# Redesigning a minibinder against a bacterial BFN domain-containing protein

Target sequence: MNKKEAIPVTSIEVIPTKGGTAVFLVTENKTIVIQVDTLVGEYLLAALANKVAERPQTHDLMLHLLLGLDADISHVTVVEMKEGVFFARIVINQVGPVARKVAEVDARPSDALVLAVKAKRPVFIMPVVLDACEDMTETLARLRKQS

Starting binder sequence: RTRKELIEIAKEIAEEHKERAERLKEPLGILSVEYEIIDDGDEDSDLELNIVINFEVGVIRIRYEIFAN

Computed backbone of the complex, before any changes:
């Protein structure tokens, strides 16, 4: 099981909470939740709605830097969860005249998710993360009925 | 290109990463730069170079495929 295949996220649902924002990552068989702060939640909602955020455009700067280097985001993966803290990885491709390269960059899930949504690239979750998290499918369904 | 030439290109790429990391060590919190050249012995295959840049607060992993032709 050393090379388990990452599981695609089919939907991202963002629900503001009293002290922050709940980000639901939906897969075929399980939904997990990641808590982020209110400001990051606003960035993610704006990205999902394809709207210009009211706050500074740091994620746009990151994408512009990649574009300036002829690089693209391939995908983002939530790779690990330890003691309630989630870790993500951004995979970046570049093809040059001598070589092609793939860079994997550690990132907070909040930043990685905003970048993936803005770049319109897929999001994945490693099975080890899904296995460690409570399934929030029924909770999300109840929240959708209340909206 | 020969395998020897590809290995030299890989070493040059790795050295450039190390030199850049040394210049940026303190502002970026870089702890180390490590590399590994993986040669499968097939003269027709691209040469693989793996680089790991360790930071106080994260890691960047880079895989190069250096073109054999």
């Amino acid at each position: 099981m050393n090379k388990k295949e990452a599981i695609p996220v089919t939907s991202i649902e963002v629900i503001p909470t009293k002290g922050g924002t709940a980000v639901f990552l939906v897969t075929e068989n399980k939904t997990i939740v990641i808590q982020v702060d209110t400001l990051v939640g606003e960035y993610l909602l704006a990205a999902l709605a394809n709207k210009v955020a009211e706050r500074p455009q740091t994620h746009d700067l990151m994408l512009h830097l990649l574009l300036g280097l002829d690089a693209d985001i391939s995908h983002v993966t939530v790779v690990e969860m330890k003691e309630g803290v989630f870790f993500a990885r951004i995979v970046i491709n570049q093809v040059g005249p001598v070589a092609r390269k793939v860079a994997e960059v550690d990132a907070r899930p909040s930043d990685a998710l905003v970048l993936a949504v803005k770049a319109k690239r897929p999001v994945f979750i490693m099975p080890v993360v899904l296995d460690a998290c409570e399934d929030m499918t029924e909770t999300l369904a109840r929240l959708r009925k209340q909206s | 290109r020969t395998r020897k030439e590809l290995i030299e290109i890989a070493k040059e790429i790795a050295e450039e990463h190390k030199e850049r990391a040394e210049r940026l060590k303190e502002p970026l919190g870089i702890l180390s730069v490590e590399y590994e050249i993986i040669d499968d012995g097939d003269e027709d295959s691209d040469l693989e170079l793996n680089i790991v840049i360790n930071f106080e607060v994260g890691v960047i992993r880079i895989r190069y495929e250096i073109f054999a032709n």

The site on this BFN domain-containing protein comprised R89 and the stretch from V95 to D106, all in strands except the G96–V98 loop. The 69-residue binder paired its third strand with this stretch through backbone hydrogen bonds. Residues numbered 89 or above belong to the target, and lower numbers to the binder.

All structures and binding outcomes here were computed, not measured. Each round tested substitutions on the template, the best design up to that point.

## Round 1: E65->R

The E65->R variant looked like a worse binder than the template in the prediction. In strand 3, E65 had formed a salt bridge with target R100. Arginine kept the backbone hydrogen bond and packing there but lost the bridge, and binder R63 stopped packing against V102. Placing a positive charge beside R100 was probably unfavorable.

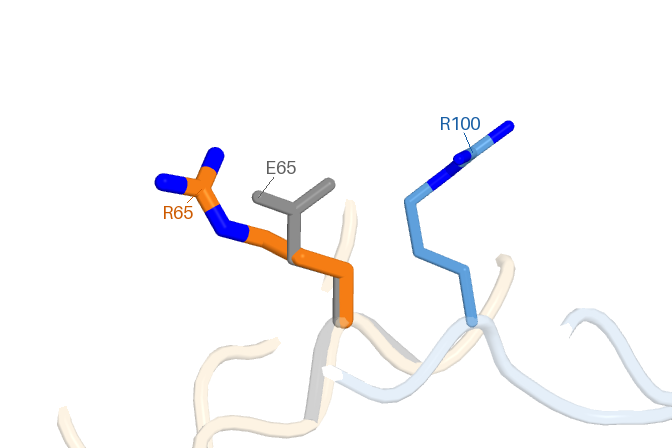
E65->R beside target R100, with the old side chain gray, the new one orange and target residues blue. In every panel, a dashed line is a polar contact in that particular model; the text follows the consensus of the predictions, so the two can differ.

## Round 2: R63->M and F67->Y

In the model, R63->M with F67->Y appeared to leave the binder better at binding. In strand 3, methionine kept the backbone hydrogen bond to V102 but gave up arginine's packing there. In the loop after the strand, tyrosine preserved phenylalanine's packing on P97 through R100 and added hydrogen bonds to the G96 and A99 backbone. Either substitution could have supplied the gain, and both entered the template.

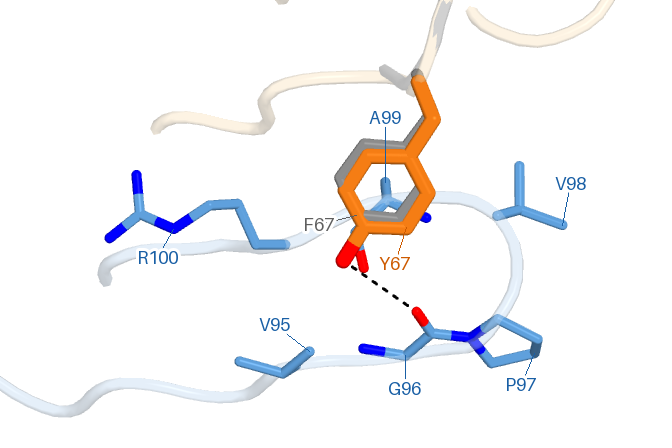
F67->Y beside target V95 through R100.

## Round 3: Y64->Q and Y67->W

With Y64->Q and Y67->W applied, binding was predicted to weaken sharply. Glutamine in strand 3 still lay against K101 but lacked tyrosine's hydrogen bond to it. Tryptophan reached V95 while losing the R100 packing and the bonds to G96 and A99. Binder E65 and I66 also lost packing. The damage could not be assigned to either substitution alone.

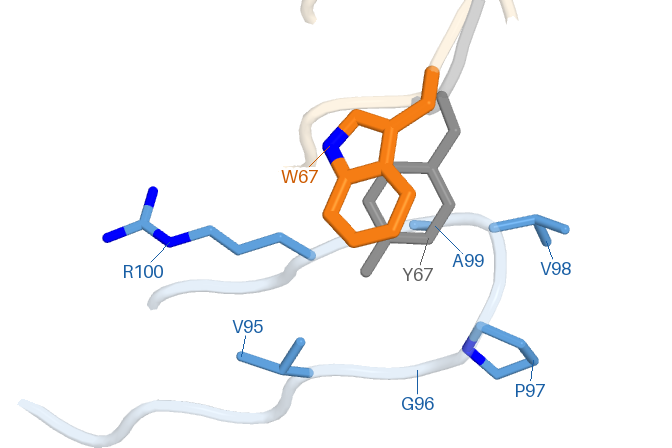
Y67->W beside target V95 through R100.

## Round 4: Y67->E

Predicted affinity for Y67->E was severely compromised. Tyrosine had spread across P97 through R100, whereas glutamate held only V98, through packing and the backbone hydrogen bond. It formed no salt bridge with R100, and a charged side chain seemed a poor replacement for a broad ring.

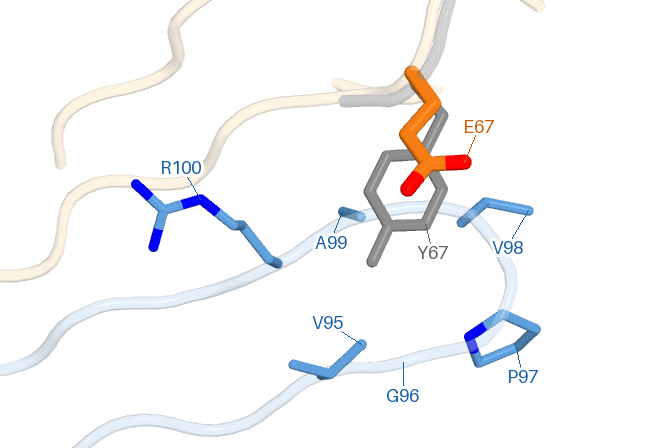
Y67->E beside target V95 through R100.

## Round 5: Y67->I

The Y67->I variant was modelled as a worse binder than the template. Isoleucine packed against V98 and A99 but lost P97, R100 and the bonds to G96 and A99, while binder I66 slipped off A99. Hydrophobicity apparently replaced only part of what the flat ring had provided.

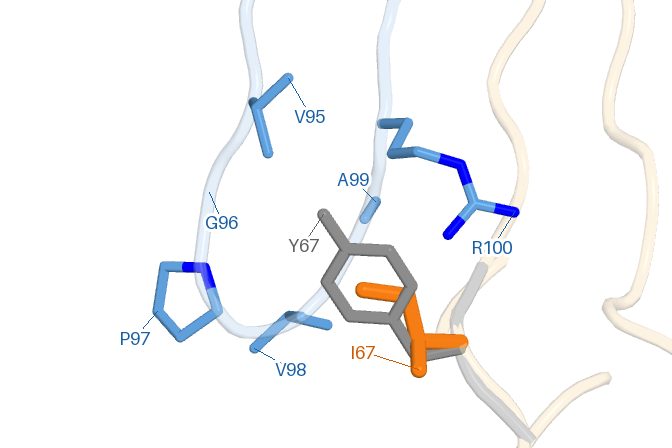
Y67->I beside target V95 through R100.

## Round 6: V59->H and I60->H

In the model, V59->H with I60->H left the binder far worse at binding. Early in strand 3, V59 had hydrogen-bonded to D106 through its backbone, and I60 had rested against V105. The variant could not be placed reliably on the target, so its contacts were unknown. Polar rings may have disturbed this end of the pairing, but neither was tested alone.

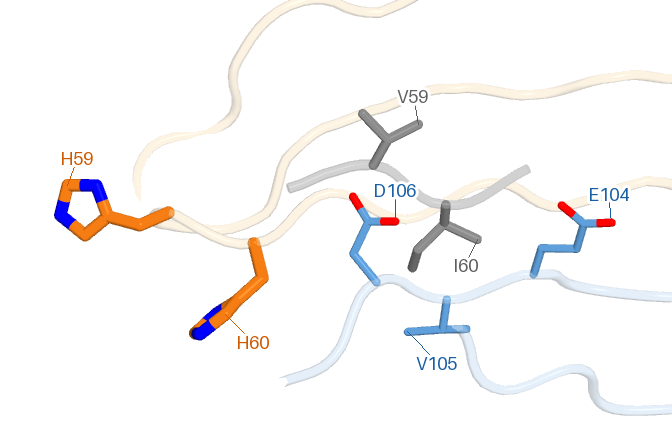
V59->H and I60->H laid onto the earlier design's pose, beside target E104, V105 and D106.

## Round 7: Y64->K

When Y64->K was applied, binding was expected to weaken greatly. Y64 had both packed against K101 and hydrogen-bonded to it, and the variant yielded no trustworthy binding geometry. Repulsion between lysines was plausible, though the uncharged glutamine of round 3 hinted that losing the tyrosine might itself matter.

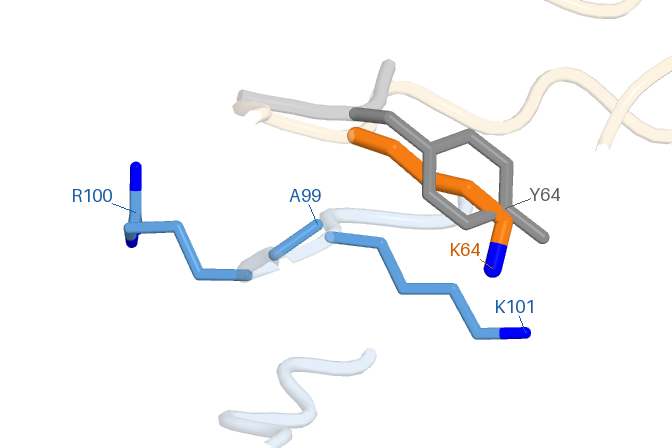
Y64->K laid onto the earlier design's pose, beside target A99, R100 and K101.

## Round 8: Y67->A

Computed affinity for Y67->A fell steeply. Alanine retained the backbone hydrogen bond with V98 but none of tyrosine's packing or other bonds. Main-chain pairing alone seemed insufficient at this position.

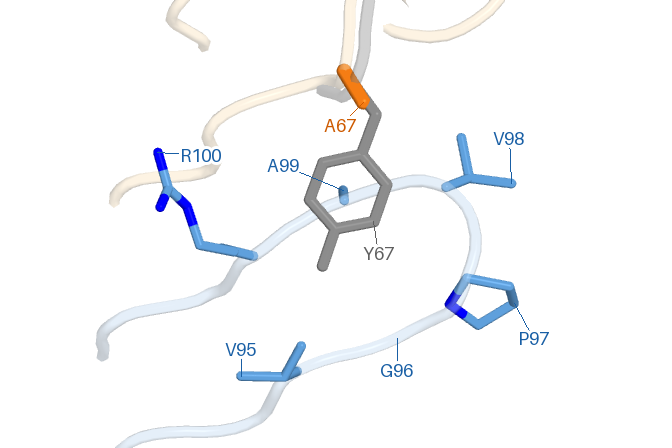
Y67->A beside target V95 through R100.

## Round 9: Y67->N

The Y67->N variant looked like a far worse binder than the template in the prediction. Asparagine hydrogen-bonded to the P97 and V98 backbone, but its packing was confined to V98. New polar contacts apparently could not make up for the surface the ring had covered.

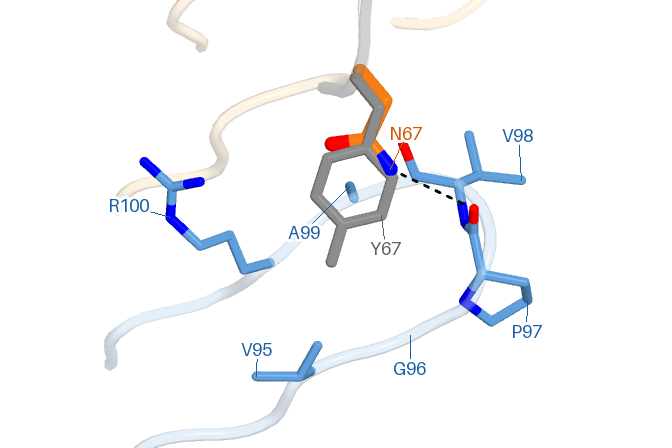
Y67->N beside target V95 through R100.

## Round 10: V59->D

In the model, V59->D appeared to make the binder better at binding. Valine had engaged D106 only through its backbone. Aspartate kept the strand-pairing bond, gave up a further backbone bond to D106, and formed a salt bridge with R89. That charge pairing probably explained the gain, and D59 joined the template.

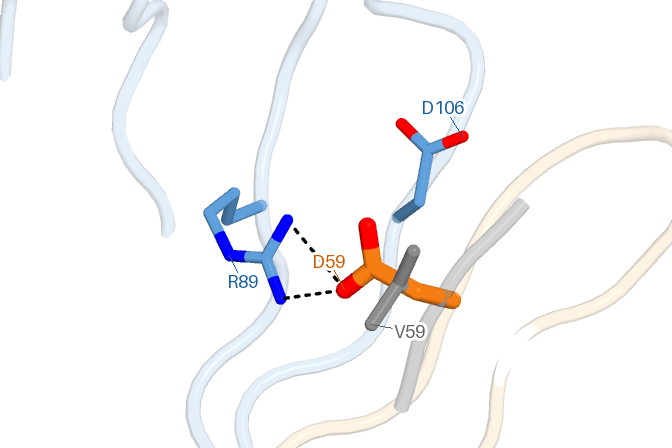
V59->D beside target R89 and D106.

## Round 11: G58->I

With G58->I applied, binding was predicted to persist essentially unchanged. Glycine, in the loop before strand 3, had only grazed D106. Isoleucine packed against it, but binder D59 lost its backbone hydrogen bond to the same residue. The effects may have cancelled, and G58 stayed.

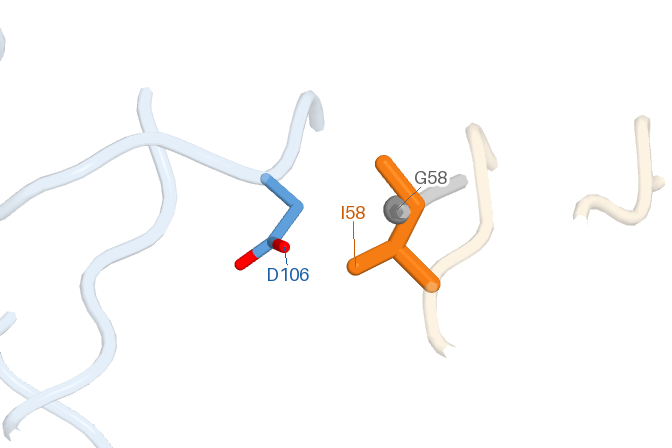
G58->I beside target D106.

## Round 12: E65->N

Predicted affinity for E65->N was about unaltered. In this template, E65 no longer showed its original salt bridge, and asparagine reproduced its backbone hydrogen bond and packing with R100. A negative charge seemed dispensable here, though the template kept E65.

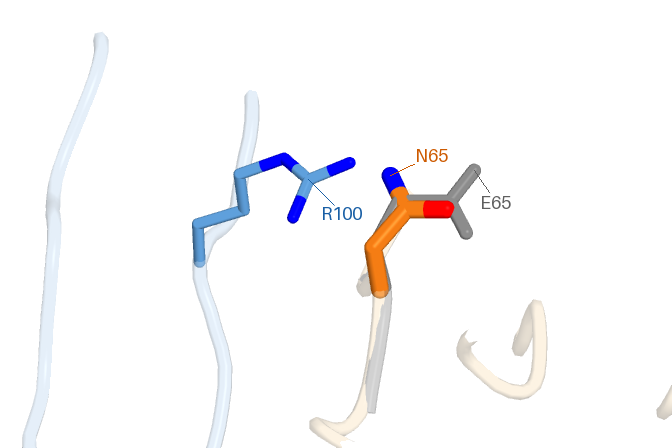
E65->N beside target R100.

## Round 13: I62->E and M63->E

The variant with I62->E and M63->E was modelled as neither better nor worse than the template. In strand 3, E62 preserved isoleucine's packing on K101, added a salt bridge to it and reached A103. E63, like methionine, made only the backbone bond to V102. The contacts did not explain the lack of gain, and neither substitution was retained.

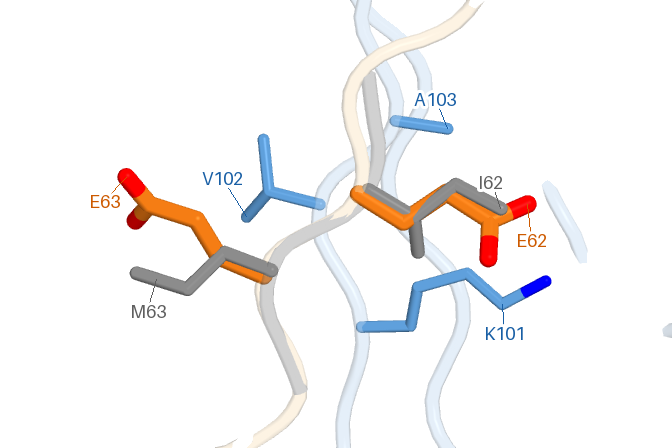
I62->E and M63->E beside target K101, V102 and A103.

## Round 14: Y67->F

In the model, Y67->F left the binder no better or worse at binding. Phenylalanine lost tyrosine's hydrogen bonds to the backbone of G96, A99 and, in this template, R100, but kept all its packing and the V98 bond. The ring therefore seemed to matter more than the hydroxyl, hinting that R63->M had contributed in round 2. Y67 stayed.

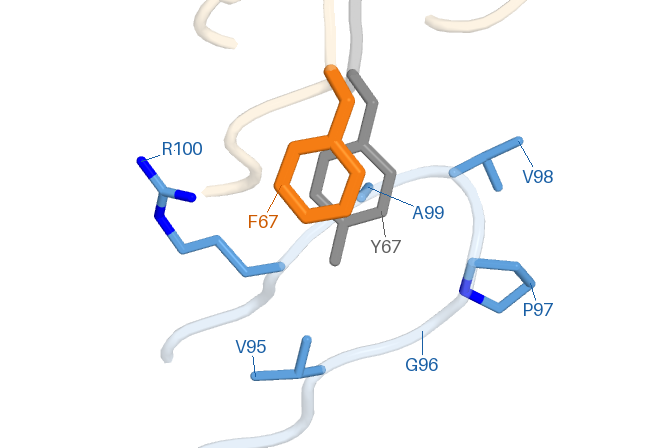
Y67->F beside target V95 through R100.

## Round 15: I9->S and Y67->E

When I9->S and Y67->E were applied, binding was expected to weaken sharply. I9, in helix 1, had only brushed V98, and serine made no consistent contact. Glutamate again held only V98, while binder E65 and I66 lost packing. Since Y67->E alone had been as damaging in round 4, it probably sufficed to explain the result.

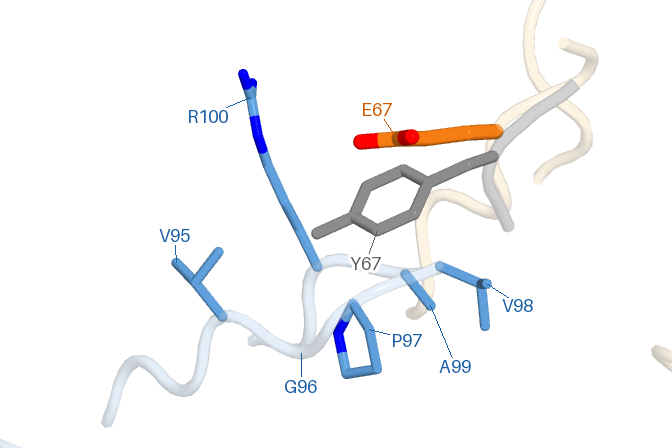
Y67->E beside target V95 through R100.

## Round 16: E65->K and Y67->I

Computed affinity for E65->K with Y67->I was severely compromised. Lysine kept glutamate's contacts with R100, while isoleucine again packed only on V98 and A99. Binder I9 gained packing on V98, and I66 lost A99. The drop exceeded that of Y67->I alone, consistent with a cost for positive charge beside R100, although the templates differed.

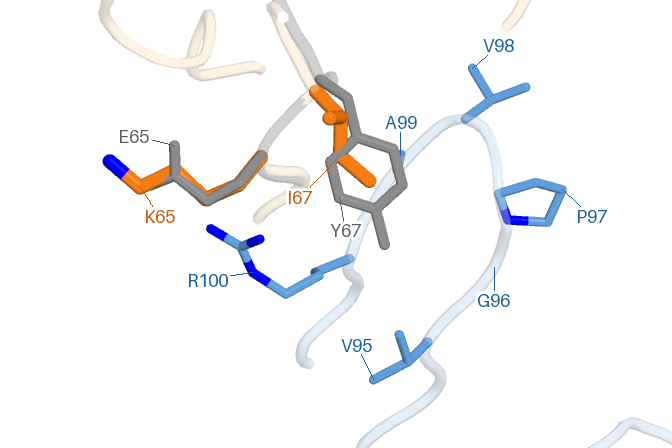
Y67->I and E65->K beside target V95 through R100.

## Round 17: E65->Y

The E65->Y variant looked about as good a binder as the template in the prediction. Tyrosine kept the backbone bond and packing with R100. Binder M63 gained packing on E104, and the like-charge pairing of R61 with R89 disappeared, but D59 came close to the similarly charged D106. Position 65 again seemed tolerant of a neutral residue, and E65 was kept.

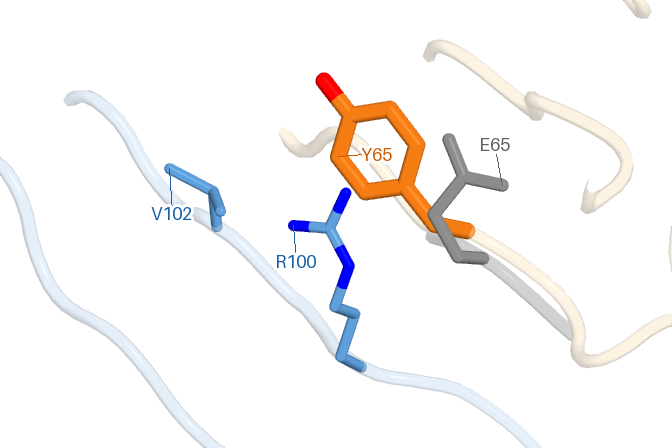
E65->Y beside target R100 and V102.

## Round 18: D59->W

In the model, D59->W appeared to leave the binder worse at binding. Tryptophan packed against R89, E104 and D106, kept the backbone pairing and added a hydrogen bond to D106, but forfeited the R89 salt bridge. On this charged patch, a complementary charge seemed worth more than bulk.

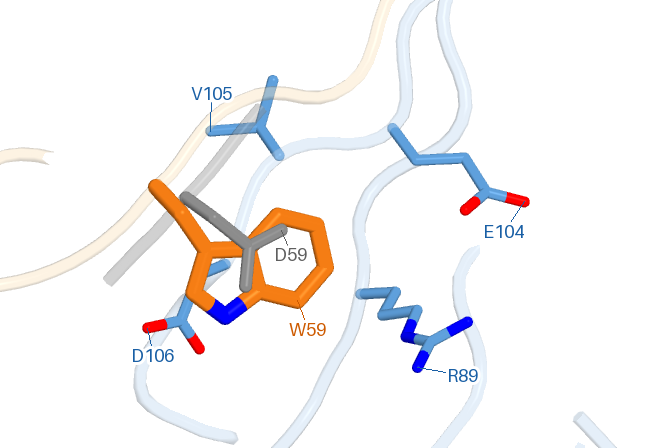
D59->W beside target R89, E104, V105 and D106.

## Round 19: I62->L

With I62->L applied, binding was predicted to weaken greatly. Leucine packed against A103 instead of K101. Losses spread along the interface, including the D59 salt bridge with R89, E65's packing on R100 and Y67's bond to A99. Glutamate had been tolerated in round 13 while still touching K101, so losing that contact may have shifted the strand.

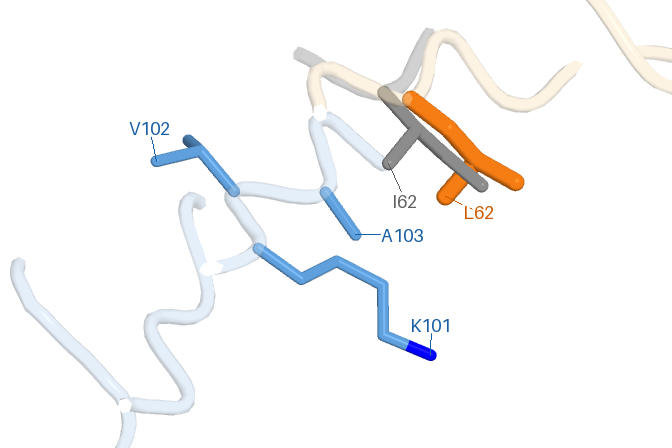
I62->L beside target K101, V102 and A103.

## The final design

Final binder sequence: RTRKELIEIAKEIAEEHKERAERLKEPLGILSVEYEIIDDGDEDSDLELNIVINFEVGDIRIMYEIYAN

The best design was the template from round 10, carrying V59->D, R63->M and F67->Y. It was predicted to bind far better than the starting design, and its interface was modelled with confidence.

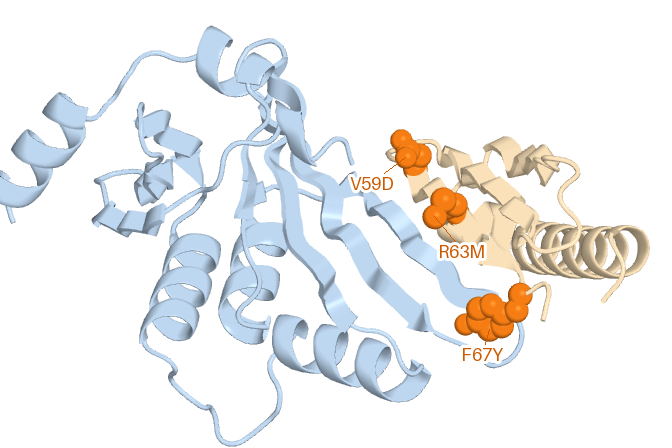
The whole final complex, with the target pale blue, the binder pale orange and side chains that differ from the start as orange spheres.

## What the target wants from a binder

The predictions favored a binder strand paired with the target backbone at V98, R100, V102, E104 and D106. At binder position 67 they favored tyrosine or phenylalanine, covering P97 through R100. Small, polar, acidic and aliphatic replacements all fared worse, and tryptophan lost ground in its only, paired test.

At position 59, aspartate facing R89 was preferred to valine or tryptophan. Position 62 appeared to need a side chain that stayed against K101, as isoleucine and glutamate did but leucine did not. Tyrosine was the best-supported choice at 64, also against K101. I60 and I66 supplied nonpolar packing on V105 and A99, though neither was varied alone, and the preference at 63 remained unresolved.

Position 65 accepted glutamate, asparagine or tyrosine. The predictions argued against positive charge at 64 or 65, opposite the target's K101 and R100, against paired histidines at 59 and 60, and against added bulk that cost an existing salt bridge.